# Editing a minibinder against a cysteine hydrolase family protein

The target is a cysteine hydrolase family protein from Rhodospirillales.

Target sequence: MTTALLMIDIQKAMWMEPKPPHNDQEFLKNATALLEKARAKGVPVIHIRHDGGEGDAFHEGLEGFEIRPEVAPKGSEKIVTKYHCSSFKDTGLDAELRKLGVDKLVIAGMQTDFCVDTACRVAHSLGYDVTLAEDAHTTLDNATMSAADTIAYHSGLLKDRFARFQPVAKIEFK

Starting binder: SEDRRLRRVARRYGLTEAEEEQLRRLNRRYARRAIRRGRIRAESLDKYYFSWSGYRLLRSLAAIILEERRRRERQ

Predicted complex (target, then binder):
């Protein structure tokens, strides 16, 4: 029985928008702190990296594809490149987690209403015990809904149905 | 195809005809800036407009346009 940390899409292209992600500096601080806690306990860390294909700013070979240096992969930490919103669709993620004996996931990253939401729901459906780091996920404003309201709404849908929610300060890797 | 996705976003967020034209101008300006800065490839511009990044840009620009509208209406 082991826990893995999933760091989703913390890539430079997210900061190439007209506006940065909501509370981006606090998000980066919290994501970094969470990563450091996982590393201190030697739990598996898996970095999910989105490749949006030719034309997309998230495409391999472009600056936007790079994971932010604040949370850059180290040592034996795995990088799983995904081509869809789901971290699991057409990737080796589920097989890799099973090989590592992982049955619990702590999730952080972007965007709350896309890849993070999808990862929580899919992982729950696959039988993982899911915790979302409640202060280490974020998104962008859209024309009808602020990022803050989007985060609150999606958190309300996910909490206690697909994922437990805990602040980074209370997350313990054992 | 660019214009179709842009019109869909404009309709979804209730932009006026003038705001839609502003969105179109800004979308093209940001895409040209991204090419100039090497953040997307010039030969892939048509694909950019249908990409995830292109969609996010449209959403972000529409949000900015509507926030400007809300500020004007509050004054």
């Amino acid at each position: 029985m082991t826990t893995a940390l999933l760091m989703i899409d913390i890539q430079k292209a997210m900061w190439m928008e007209p506006k940065p992600p909501h509370n981006d500096q606090e998000f980066l601080k919290n994501a970094t702190a969470l990563l450091e806690k996982a590393r201190a306990k030697g739990v598996p860390v898996i970095h999910i990296r989105h490749d949006g294909g030719e034309g997309d700013a998230f495409h391999e070979g472009l600056e936007g594809f790079e994971i932010r240096p604040e949370v850059a992969p180290k040592g034996s930490e795995k990088i799983v490149t995904k081509y869809h919103c789901s971290s699991f669709k057409d990737t080796g993620l589920d097989a890799e987690l099973r090989k590592l004996g992982v049955d619990k996931l702590v999730i952080a990253g972007m965007q709350t209403d896309f890849c993070v939401d999808t990862a929580c729901r899919v992982a729950h459906s696959l039988g993982y015990d899911v915790t979302l780091a409640e202060d280490a996920h974020t998104t962008l404003d859209n024309a009808t809904m602020s990022a803050a309201d989007t985060i609150a709404y999606h958190s309300g849908l996910l909490k206690d149905r697909f994922a437990r929610f805990q602040p980074v300060a209370k997350i313990e890797f054992k | 195809s660019e214009d179709r996705r842009l019109r869909r976003v404009a309709r979804r967020y209730g932009l006026t005809e003038a705001e839609e034209e502003q969105l179109r101008r800004l979308n093209r300006r940001y895409a040209r800036r991204a090419i100039r800065r090497g953040r997307i490839r010039a030969e892939s511009l048509d694909k950019y407009y249908f990409s995830w990044s292109g969609y996010r840009l449209l959403r972000s620009l529409a949000a900015i346009i509507l926030e400007e509208r809300r500020r004007r209406e509050r004054q």

Every structure and binding outcome here is predicted by computer, and none is measured.

## 1. Y48→N, R59→I and I64→Q

Binder Y48 rests on target G55, R59 on target F114 and N142, and I64 on target P18. With all three edited, is predicted binding better, worse or the same as for the parent sequence, the best design so far?

Far worse. No reliable complex emerges, perhaps because several packing contacts are disturbed together, and the starting binder stays.

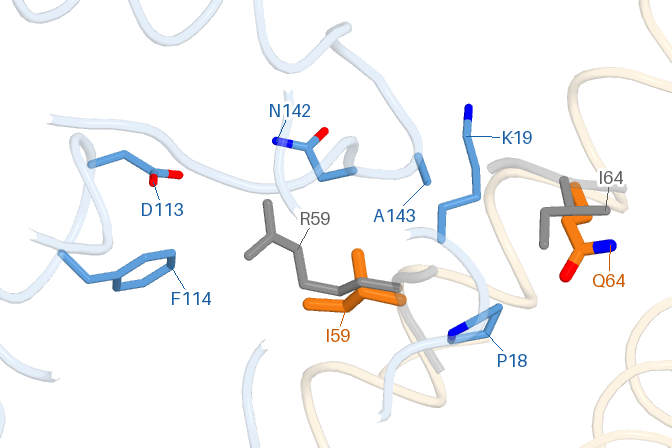
R59→I and I64→Q near target P18, F114 and N142, with old side chains gray, new ones orange and target residues blue. In every panel, a dashed line is a polar contact in that particular model; the description keeps to bonds found in a majority of the models.

## 2. K47→R, W52→F and A62→W

Binder K47 forms a salt bridge with target E54, W52 touches target D56 and F114, and A62 grazes target A143. How does this design fare in the prediction?

It fares worse. R47 keeps the bridge and W62 lies against target A143, but F52 trades target F114 for F58, and binder R41 leaves target L62. No single edit can be blamed.

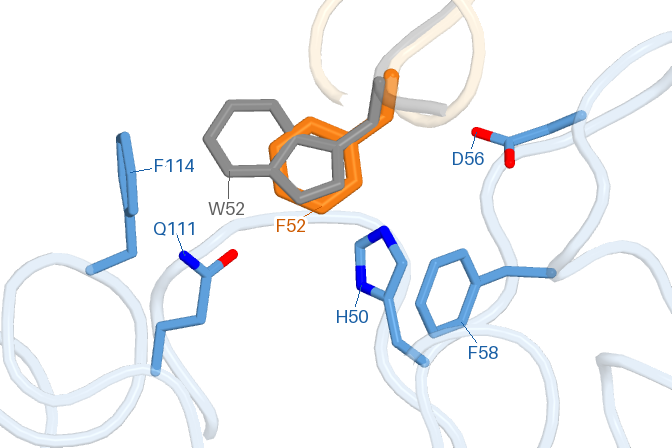
W52→F beside target D56, F58 and F114.

## 3. G38→I

G38 sits in a binder loop, just brushing target L62. Would isoleucine strengthen predicted binding?

No, it is expected to weaken greatly, with no convincing bound arrangement. The loop probably needs glycine's small size or its freedom to adopt unusual backbone angles.

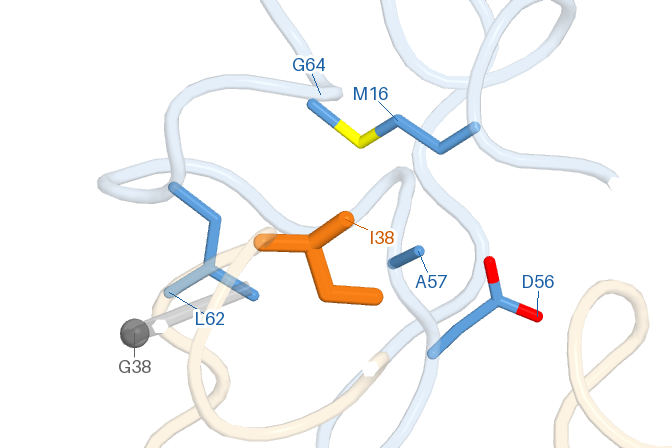
G38→I laid onto the earlier design's pose, near target M16, A57 and L62.

## 4. I40→L and A63→L

Binder I40, in the loop, meets target A57, while A63 in helix 4 meets target N142. Are two leucines predicted to be better, worse or the same?

About the same, so neither is kept. L40 still meets target A57, and L63 shifts to target D141. Binder R39 gains a salt bridge to target E63, which may offset lost packing on target F114 and A143.

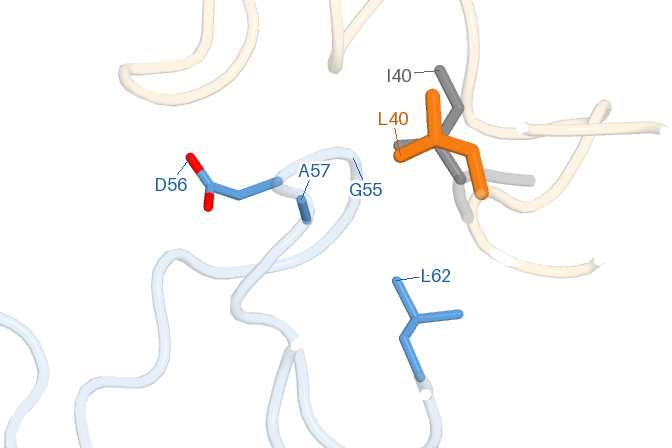
I40→L beside target A57 and L62.

## 5. S60→Q

In binder helix 4, S60 hydrogen-bonds to target E17 and lies against target P18. How does glutamine compare in the model?

It fares far better, and this design becomes the parent sequence. Q60 touches target P18 and L140 and hydrogen-bonds to the backbone of target K19. Binder L57 loses target P18, but target E17 gains packing from binder Y30 and salt bridges from binder R33 and R37. The longer side chain seems to find a new partner while freeing the acidic glutamate for the arginines.

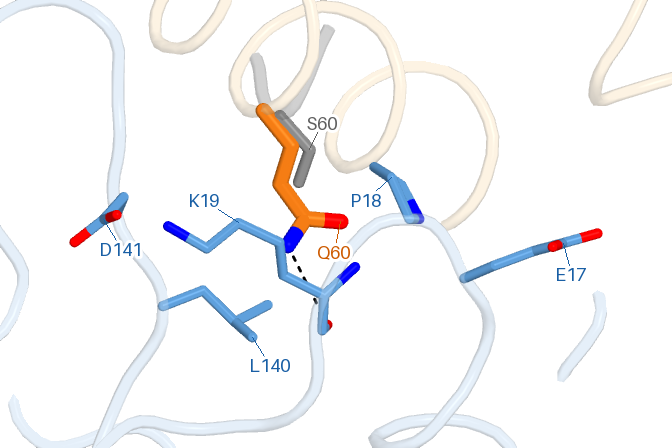
S60→Q among target E17, P18, K19 and L140.

## 6. W52→A

Binder W52, at the start of helix 4, leans on target F58 and F114 and makes a backbone hydrogen bond to target D56. Would alanine tighten modelled binding?

No, the model has it weakening. The backbone bond survives, but the aromatic packing goes. Binder Y30, R33 and R37 also release target E17, which pairs with binder R56 instead. Either loss could contribute, so the ring itself need not be essential.

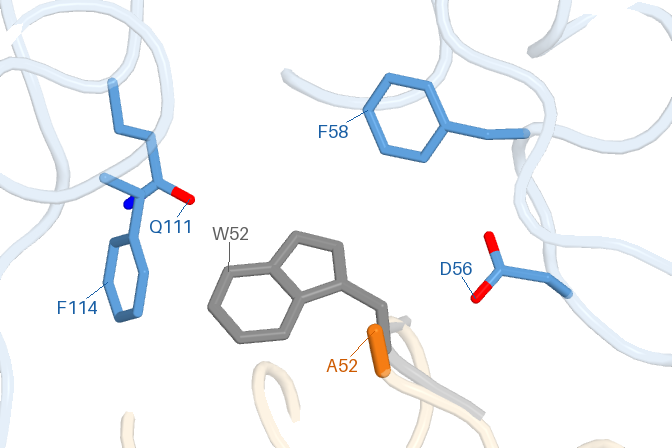
W52→A near target D56, F58 and F114.

## 7. Y13→F, R33→K and S44→A

Binder Y13 rests on target A143, R33 pairs with target E17, and S44 hydrogen-bonds to target E54. Do these conservative edits leave the prediction better, worse or unchanged?

Far worse. F13 covers target A143 and T144, but K33 finds no lasting partner, A44 only skims target E54 and G55, and binder Q60 loses target L140. Giving up polar contacts to both glutamates is a likely cause.

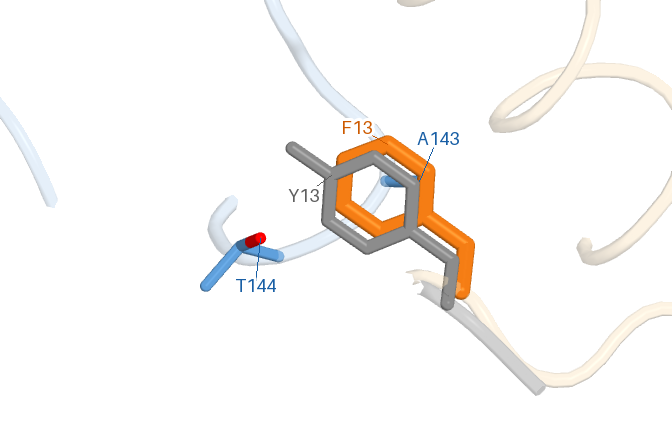
Y13→F beside target A143 and T144.

## 8. I40→L and Q60→M

Binder I40 touches target A57, and Q60 spans target P18, L140 and the K19 backbone. How does the edited pair fare computationally?

It fares worse. L40 keeps its contact and M60 lies along target E17, P18, K19 and L140, but the backbone bond disappears, as does the hold of binder Y30, R33 and R37 on target E17. Since I40→L appears tolerated in design 4, suspicion falls on methionine, whose side chain cannot donate that hydrogen bond.

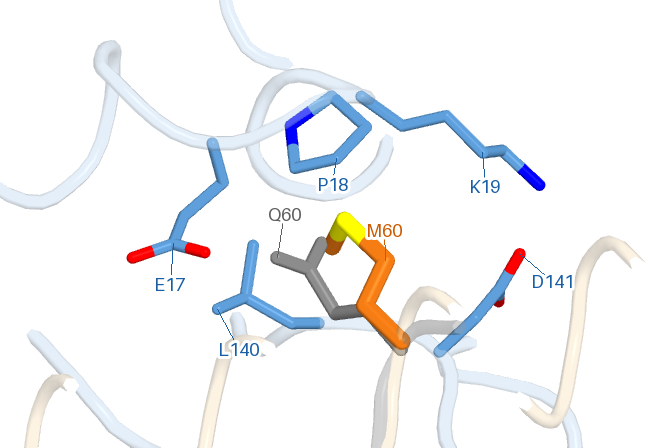
Q60→M among target E17, P18, K19 and L140.

## 9. R39→Y, S44→H and R59→Q

Binder R39 touches target M16 and pairs with target E63, S44 bonds to target E54, and R59 rests on target F114 and N142. Would these edits strengthen predicted binding?

Yes, it is computed to be stronger, and all three are carried forward. Y39 spreads over target K12, A13, M16, E63 and G64, while neighboring binder G38 gains a backbone-to-backbone hydrogen bond with target E63. H44 keeps its bond and adds packing on target E54 and G55. Q59 retains target N142 and bonds to the backbone of target A143. Together these gains plausibly outweigh some lost packing along binder helix 4.

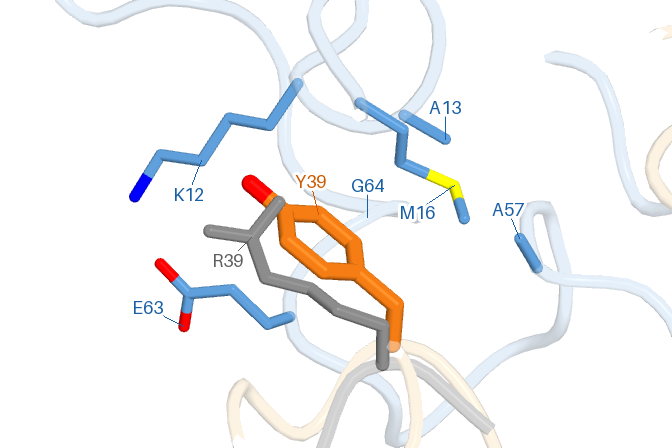
R39→Y among target K12, A13, M16, E63 and G64.

## 10. Y13→H and W52→P

Y13, in binder helix 1, covers target A143 and T144 and hydrogen-bonds to the latter. Binder W52 now offers only its backbone bond to target D56. Is the predicted result better, worse or the same?

Better, and both edits join the parent sequence. H13 keeps the packing without the bond, and P52 hardly reaches target D56. Elsewhere, binder R56 bonds to target Q111 and binder L61 meets target P18. Proline often suits a helix's first turn and may help seat helix 4, though its effect is not isolated.

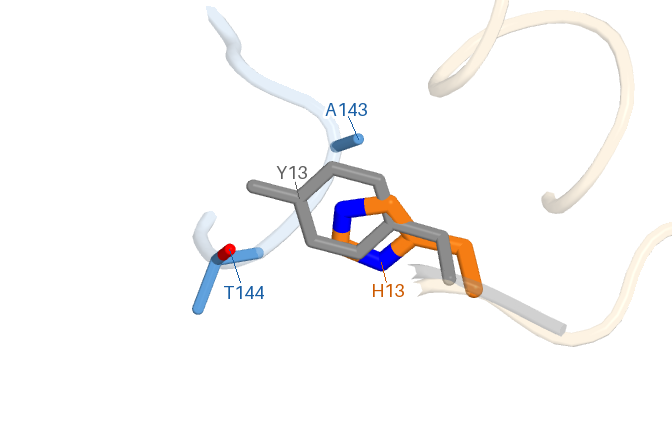
Y13→H beside target A143 and T144.

## 11. H13→G, Y30→V and P52→K

Binder H13 covers target A143 and T144, Y30 covers target E17 and P18, and P52 grazes target D56. How does the model rate their replacement?

Far worse, with no dependable docking. Removing two rings probably costs packing, and glycine may loosen binder helix 1.

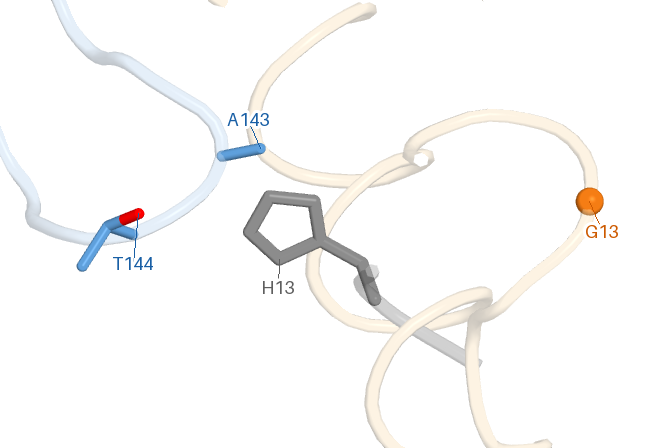
H13→G laid onto the earlier design's pose, beside target A143 and T144.

## 12. H13→Y, K47→R and Q60→R

Binder H13 meets target A143 and T144, K47 pairs with target E54, and Q60 contacts target P18, K19 and L140. Would larger side chains raise predicted affinity?

No, it is expected to fall. Y13 regains its bond to target T144 and R47 keeps the salt bridge. R60 bonds to the backbone of target M16 and K19 but leaves P18. That lost packing may matter, although K47→R also appears in the poorer design 2.

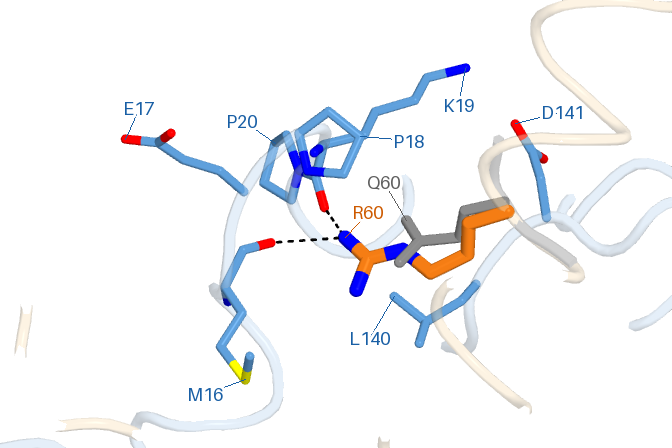
Q60→R near target M16, P18, K19 and L140.

## 13. L66→Y

L66, in binder helix 4, only brushes target A143. Is tyrosine predicted to be better, worse or the same?

Worse. Y66 makes no stable contact, and binder H13, R56 and Q59 lose contacts with target T144, Q111 and N142, respectively. The bulky ring may shift how the helices sit.

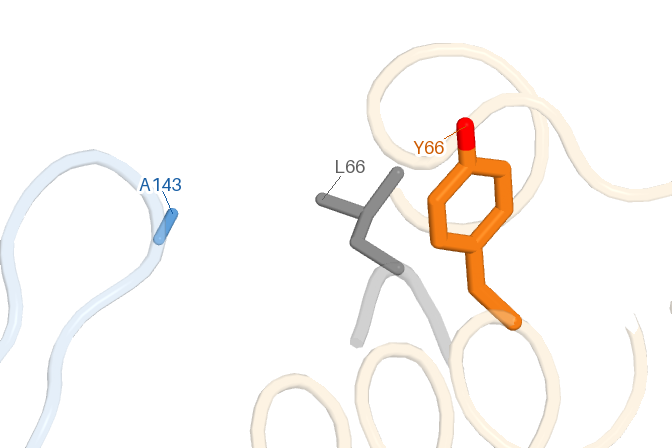
L66→Y near target A143.

## 14. Y39→G

Binder Y39 lies across target K12, A13, M16, E63 and G64. How does the prediction fare without its ring?

It fares worse. G39 scarcely reaches the target, and target E17 swaps binder Y30, R33 and R37 for binder R56 and Q60. The tyrosine appears both to cover its own patch and to support the neighboring salt bridges.

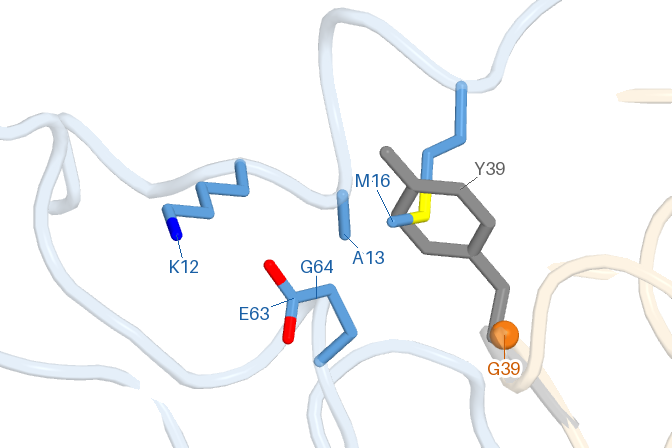
Y39→G among target K12, A13, M16, E63 and G64.

## 15. R56→E, L61→G and I64→V

Binder R56 contacts target Q111 and L140, L61 touches target P18, and I64 touches target P18 and K19. Would these helix 4 edits strengthen computed binding?

No, it is predicted to weaken sharply. E56 keeps its partners, but G61 and V64 largely abandon target P18, and binder Q59 and Q60 lose their bonds to the target backbone. Thinner hydrophobic packing, a mid-helix glycine and a negative charge near an acidic surface could each contribute.

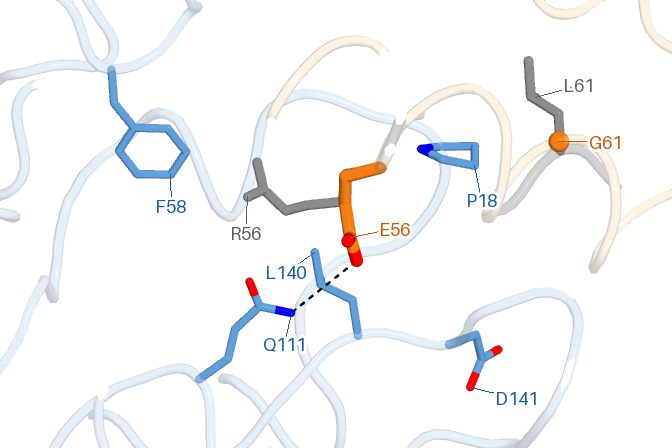
R56→E and L61→G near target P18, Q111 and L140.

## 16. R37→Q, Y39→K and R56→N

Binder R37 pairs with target E17, Y39 covers the patch around target M16, and R56 reaches target Q111 and L140. Does this design model as better, worse or the same?

Worse. Q37 and N56 make only glancing contact. K39 bonds to the backbone of target M16 and pairs with target E17, but binder Y30 and R33 lose that glutamate, and binder G38 loses its bond to target E63. The new salt bridge seems a poor substitute for the old network.

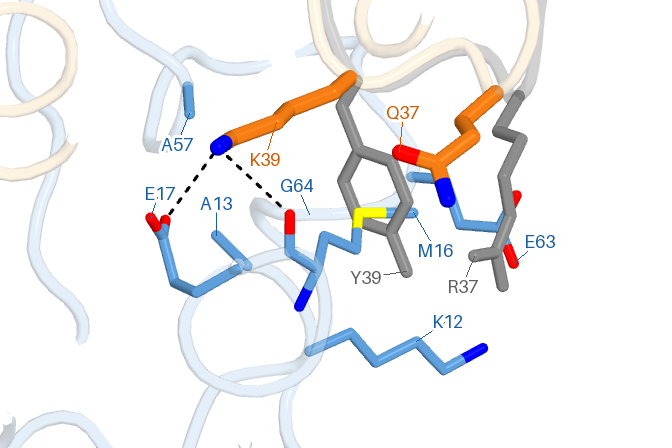
Y39→K and R37→Q near target M16, E17 and E63.

## 17. L66→D

Binder L66 lies at the interface edge, just within reach of target A143. Would aspartate improve predicted binding?

No, it is expected to be far weaker. D66 has no steady partner, binder H13 loses target T144, and the salt bridges to target E17 vanish. Leucine's slight contact cannot explain this; it may instead support the binder's own fold.

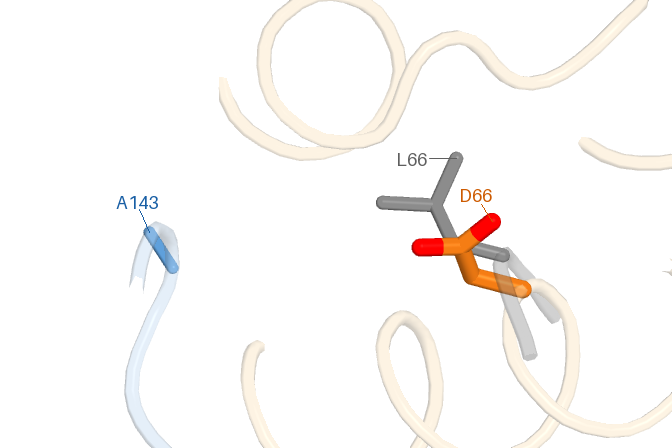
L66→D near target A143.

## What the target wants from a binder

The overall best is design 10, predicted to bind far better than the start. It carries Y13→H, R39→Y, S44→H, W52→P, R59→Q and S60→Q.

Final sequence: SEDRRLRRVARRHGLTEAEEEQLRRLNRRYARRAIRRGYIRAEHLDKYYFSPSGYRLLQQLAAIILEERRRRERQ

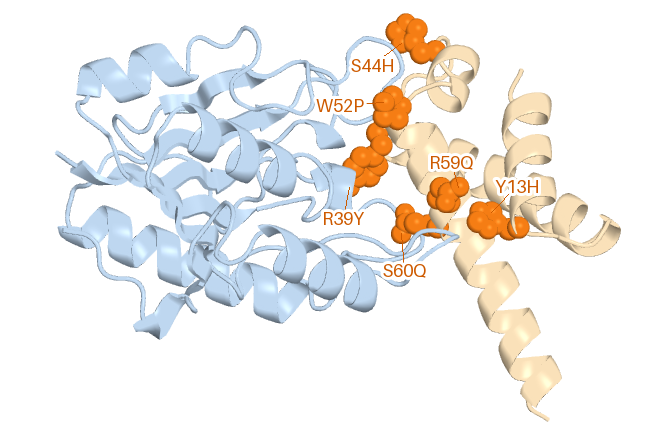
The final complex, with the target pale blue, the binder pale orange and side chains that differ from the start as orange spheres.

The predictions most clearly favor glutamine at binder position 60, where it reaches the backbone of target K19 while resting on target P18. They also favor surrounding that proline with aromatic and hydrophobic side chains, here binder Y30, L57, L61 and I64. In the binder loop, glycine suits position 38, and tyrosine at 39 covers the patch around target M16.

The target's acidic residues call for positive or hydrogen-bonding partners: binder R33 and R37 for E17, binder H44 and K47 for E54, and binder S51 and S53 for D56. Binder H13 and Q59 hold target N142 to T144, and binder R56 reaches target Q111.

Proline at binder position 52 does well alongside H13, whereas alanine alone does poorly. The predictions also argue against stripping the packing around target P18, breaking up the arginine network at target E17, or putting tyrosine or aspartate in place of binder L66, however little it touches the target.